# Side-chain swaps in a nanobody against an actinomycete anti-sigma factor antagonist

Target, the anti-sigma factor antagonist: MTAIENADRPGRLSFAHHVVDGIRVVTMRGEIDHDVKDLFEEALLTGGDGAPPPRIVVDLGGVTFMDSSGINVLVAAHRRVSGERGWLRIAAAQESVLRVLQLVGVDTFIPCHPAIEQALSG

Starting nanobody: EVQLVESGGGLVQPGRSLTLSCAASGFTVSRPSMTWYRQAPGKQRELVAFIVDGYTHYADSVKGRFTISRDNAKNSIYLQMNSLRPEDTALYYCAALLRRSYGSHYPYLYWGQGTQVTVSS

The site comprised helical target residues, including Ser68, Asn72, Val75, Leu103, Val104 and Phe109, and loop residues such as Phe65. All three nanobody binding loops (CDR1 to CDR3) and part of the framework touched it. Numbering is sequential along each chain, not by antibody convention.

All structures and binding outcomes here were predicted by computation, and none came from an assay. Each candidate was built on the best design so far, the template, and compared with it. Every swap was in the nanobody.

## Arginine 31 to aspartate and aspartate 53 to glycine

This pair outperformed the starting design in silico and became the template. In CDR1, Arg31 had packed against and hydrogen-bonded to target His34, whereas Asp31 only grazed target Ser68. In CDR2, Gly53 gave up the aspartate's hydrogen bond to target Asn72. Nanobody Arg99 reached target His34, but the contacts did not explain the gain.

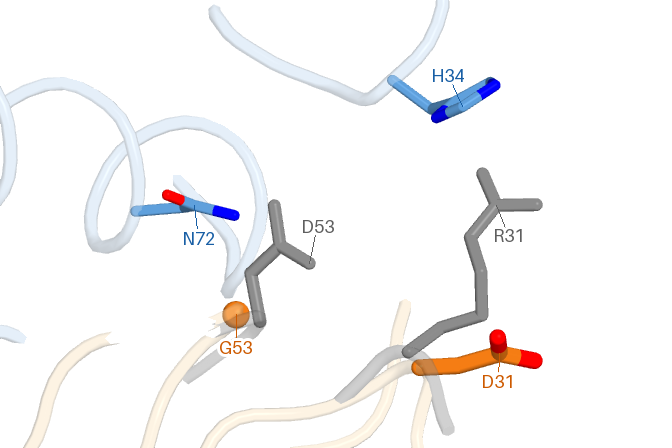
Arginine 31 to aspartate and aspartate 53 to glycine, with old side chains gray, new ones orange, and target His34 and Asn72 blue. Only one of the repeated predictions is pictured each time, with dashes for its possible hydrogen bonds; the text counts only contacts that most of the models share.

## Leucine 97 to glycine

Glycine at this CDR3 position was predicted to be strongly deleterious. Leu97 had rested on target Val104 and made a backbone hydrogen bond with target Ser68. The candidate could not be placed reliably, perhaps because glycine removed hydrophobic bulk and loosened the loop.

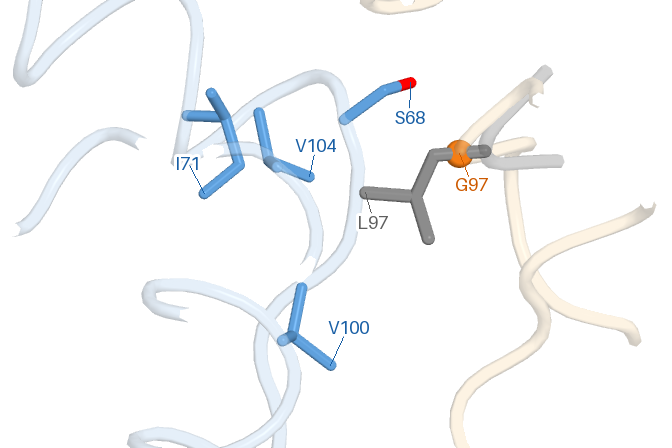
Leucine 97 to glycine, with target Ser68, Ile71, Val100 and Val104.

## Aspartate 31 to glycine and serine 33 to arginine

These CDR1 swaps scored far below the template. Asp31 had brushed target Ser68, with which Ser33 shared a backbone hydrogen bond. No dependable complex emerged. Arginine may have been too large, although its effect was not isolated.

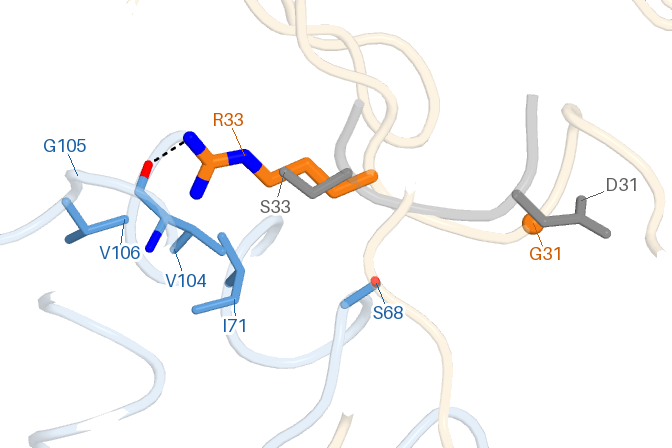
Serine 33 to arginine and aspartate 31 to glycine, with target Ser68, Ile71 and Val104.

## Phenylalanine 50 to glutamine and valine 52 to serine

With two polar residues in CDR2, the candidate badly underperformed in silico. Phe50 had covered target Val75 and Phe109, and Val52 had met target Asn72 and Val75. The new binding geometry was uncertain, plausibly because polar side chains suited this largely hydrophobic patch poorly.

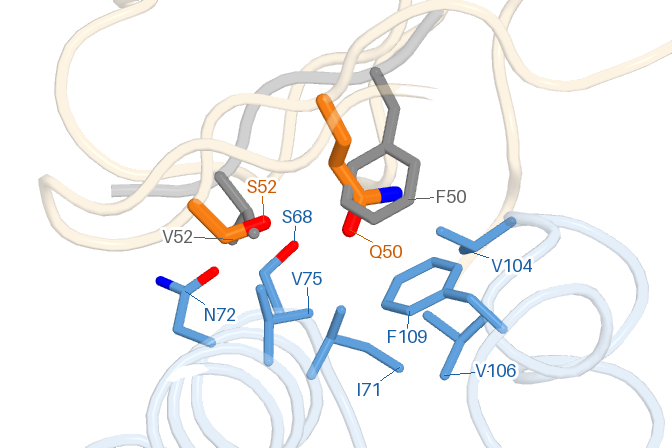
Phenylalanine 50 to glutamine and valine 52 to serine, with target Asn72, Val75 and Phe109.

## Proline 32 to threonine and threonine 35 to tyrosine

This CDR1 pair was predicted to be highly deleterious. Pro32 had lightly touched target Ser68, and Thr35 target Val104. The candidate found no convincing placement. Such marginal contacts explained little, leaving altered loop shape or crowding by tyrosine as possible causes.

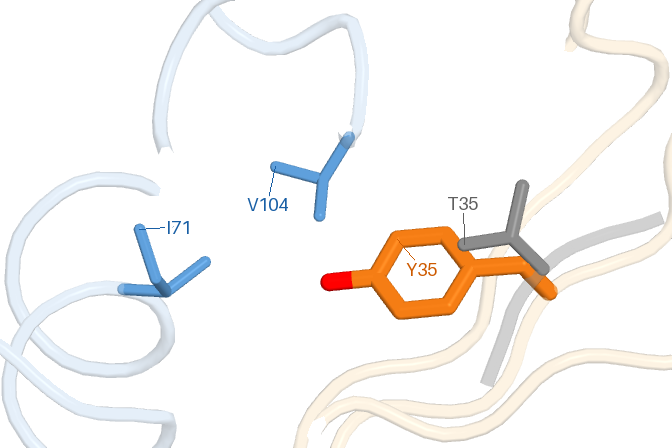
Threonine 35 to tyrosine, with target Ile71 and Val104.

## Serine 33 to threonine

Threonine here scored far above the template and was carried forward. Thr33 kept the backbone hydrogen bond with target Ser68, added another hydrogen bond to that residue, and packed against target Val104. Its hydroxyl and extra methyl group probably suited these adjacent polar and nonpolar surfaces. Elsewhere, nanobody Phe50 reached target Val104, while Leu97 lost its backbone bond with target Ser68.

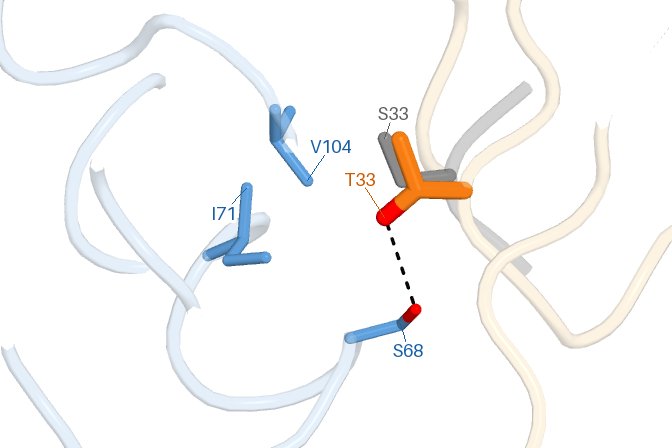
Serine 33 to threonine, with target Ser68, Ile71 and Val104.

## Phenylalanine 50 to alanine

The alanine candidate underperformed the new template in silico. The Phe50 ring had spanned target Val75, Val104 and Phe109, but Ala50 scarcely reached Val104. The nanobody shifted and its Thr33 lost its hydrogen bonds to target Ser68, suggesting that the ring also helped position CDR1.

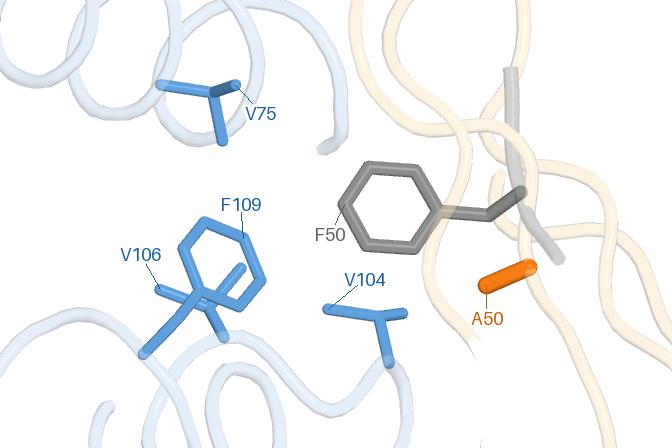
Phenylalanine 50 to alanine, with target Val75, Val104, Val106 and Phe109.

## Tyrosine 55 to isoleucine

Isoleucine at this CDR2 position was predicted to be beneficial and entered the template. Like the tyrosine, Ile55 lay against target Val75, Ala76 and Arg79, while nanobody Val52 gained a backbone hydrogen bond with target Asn72. The smaller side chain may have let the loop settle better against the helix.

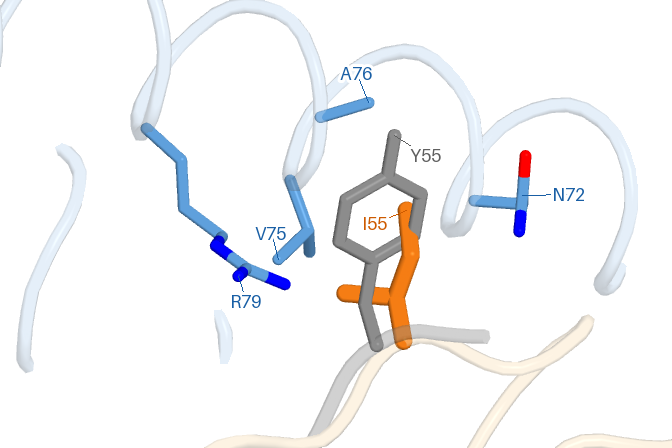
Tyrosine 55 to isoleucine, with target Asn72, Val75, Ala76 and Arg79.

## Tyrosine 102 to serine and histidine 105 to arginine

Together, these CDR3 swaps scored below the template. Position 102 made no lasting target contact in either form. His105 had packed against target Phe65, which Arg105 only skimmed, and nanobody Arg99 left that ring for target His34. Reduced cover of Phe65 may have contributed, although neither swap was tested alone.

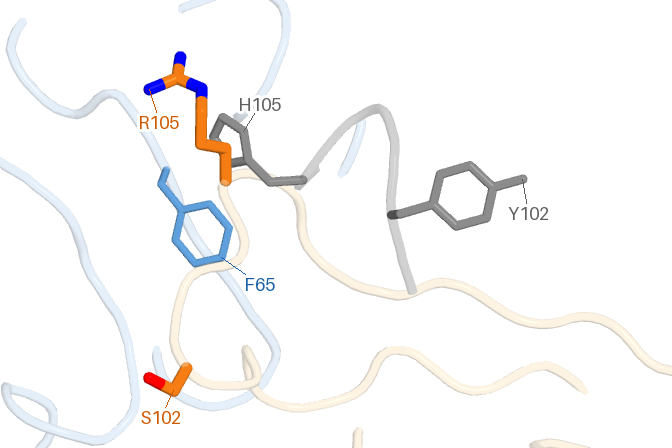
Histidine 105 to arginine and tyrosine 102 to serine, with target Phe65.

## Leucine 97 to tyrosine

Tyrosine underperformed leucine by a wide margin in silico. Leu97 had packed against target Val104. Tyr97 also reached target Asp67, Ser68, Ile71 and Val100, and hydrogen-bonded to the Met66 backbone. These added contacts did not explain the loss. Taken with the glycine result, it suggested a space suited to a medium-sized aliphatic side chain.

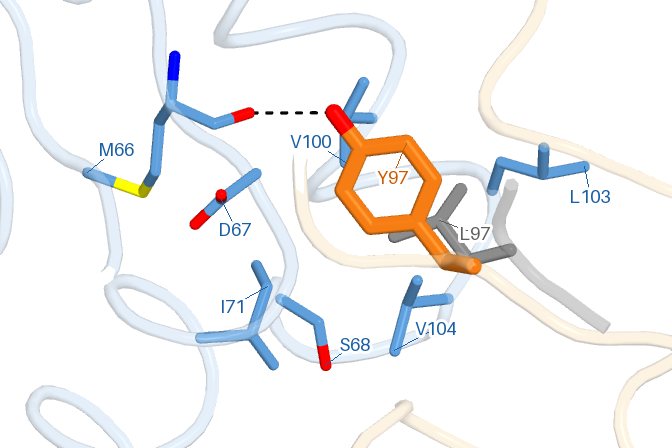
Leucine 97 to tyrosine, with target Met66, Asp67, Ser68, Ile71, Val100 and Val104.

## Threonine 33 to valine and proline 107 to alanine

The combination was predicted to be deleterious. Val33 packed against target Ser68, Ile71 and Val104 but lacked threonine's hydrogen bonds. In CDR3, Pro107 had contacted target Phe65, Asp67 and Val100, whereas Ala107 made a backbone hydrogen bond with the target's own Arg99. Losing either the hydroxyl or the proline ring could have been responsible.

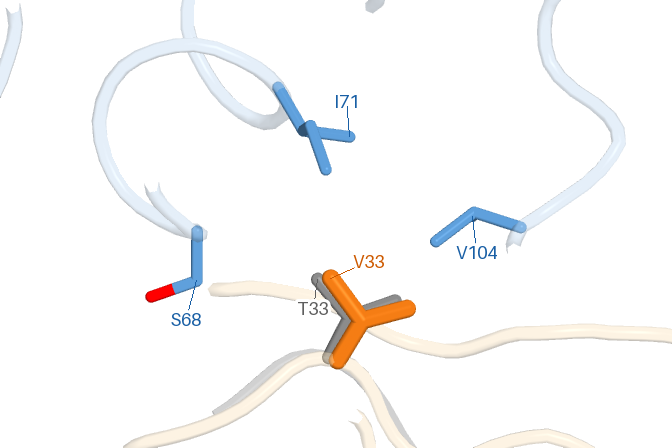
Threonine 33 to valine, with target Ser68, Ile71 and Val104.

## Isoleucine 55 to glutamine

Glutamine was predicted to be neutral, so the template kept Ile55. Gln55 still lay against target Val75 and Ala76 and replaced packing on Arg79 with a hydrogen bond. Nanobody Thr56 gained a backbone bond with target Arg79, while Val52 lost its bond with target Asn72. These changes may have offset each other.

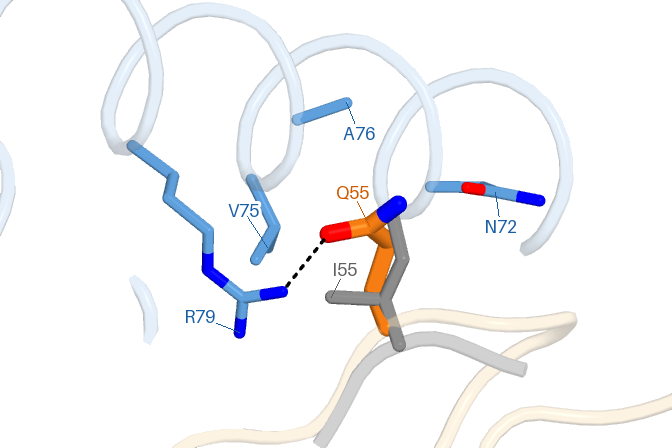
Isoleucine 55 to glutamine, with target Asn72, Val75, Ala76 and Arg79.

## Valine 52 to leucine and leucine 109 to valine

These aliphatic swaps scored far below the template. Leu52 touched target Ile71 and Asn72 but lost valine's packing on Ser68 and backbone bond with Asn72. In CDR3, Val109 retained leucine's contact with target Leu103. Side-chain size probably mattered at one or both positions.

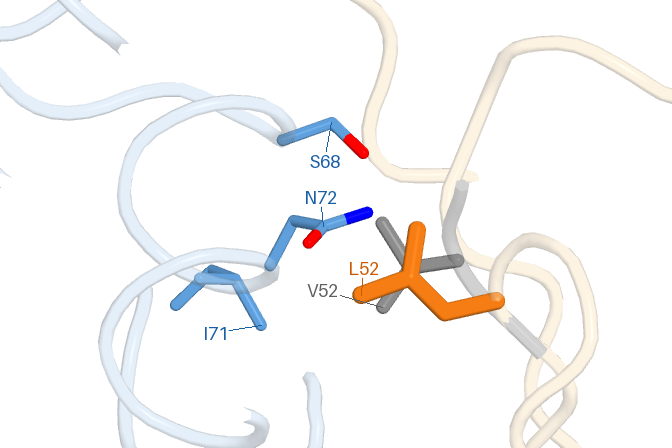
Valine 52 to leucine, with target Ser68, Ile71 and Asn72.

## Glycine 53 to histidine and leucine 109 to tyrosine

Introducing both rings was predicted to be strongly deleterious. His53 packed against target Ser68 and Asn72 in place of glycine's backbone hydrogen bond with Asn72. Tyr109 stayed on target Leu103 and added a hydrogen bond to its backbone. Extra bulk at either position may have spoiled the fit.

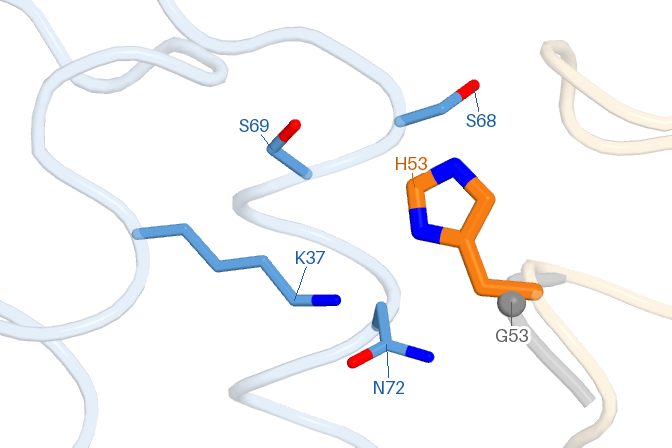
Glycine 53 to histidine, with target Lys37, Ser68, Ser69 and Asn72.

## Arginine 99 to isoleucine

This CDR3 swap scored about level with the template and was not kept. Ile99 preserved arginine's packing against target Phe65 and also touched target Asp67, while nanobody Pro107 lost contact with that ring. A positive charge therefore appeared unnecessary here.

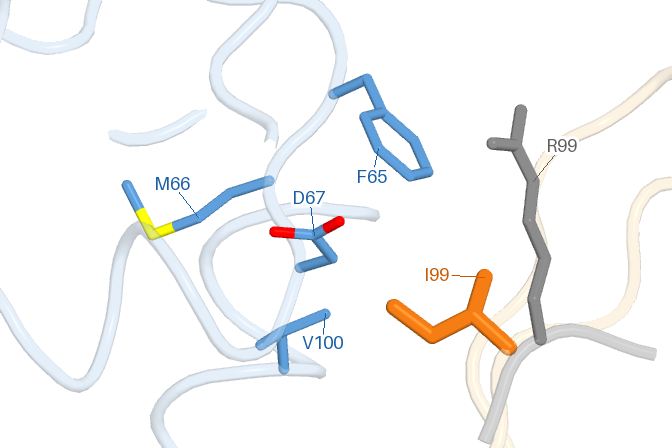
Arginine 99 to isoleucine, with target Phe65, Met66, Asp67 and Val100.

## The final design and the preferences of the site

The best design carried four swaps: arginine 31 to aspartate, serine 33 to threonine, aspartate 53 to glycine and tyrosine 55 to isoleucine. It far outperformed the starting nanobody in silico, with a confidently predicted interface.

Final nanobody: EVQLVESGGGLVQPGRSLTLSCAASGFTVSDPTMTWYRQAPGKQRELVAFIVGGITHYADSVKGRFTISRDNAKNSIYLQMNSLRPEDTALYYCAALLRRSYGSHYPYLYWGQGTQVTVSS

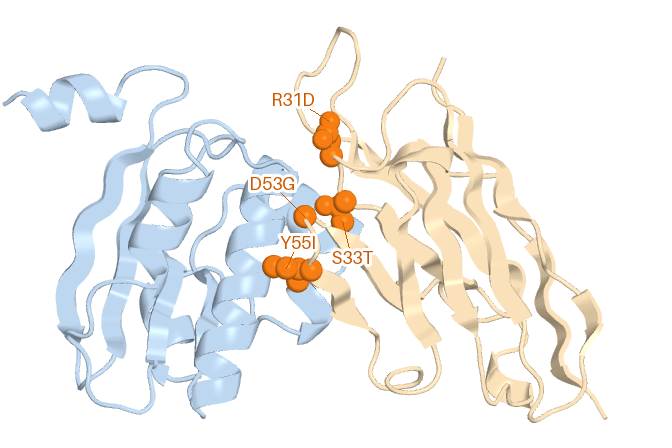
The final complex, with the target pale blue, the nanobody pale orange, and side chains that differ from the start as orange spheres.

The predictions favored a binder that covered target Val75, Val104 and Phe109 with hydrophobic groups while hydrogen-bonding to Ser68 and Asn72. Single swaps gave the clearest support to threonine at nanobody position 33, an aromatic ring at 50 and leucine at 97. Position 55 accepted isoleucine or glutamine, with isoleucine preferred to tyrosine, and position 99 accepted arginine or isoleucine.

Paired swaps argued less directly for compact Val52 and Gly53 beside target Asn72, His105 and Pro107 against target Phe65, and Leu109 on target Leu103. Overall, the predictions disfavored stripping the side chains at 50 or 97 and adding bulk near target Ser68 and Asn72, even when a larger residue made more contacts.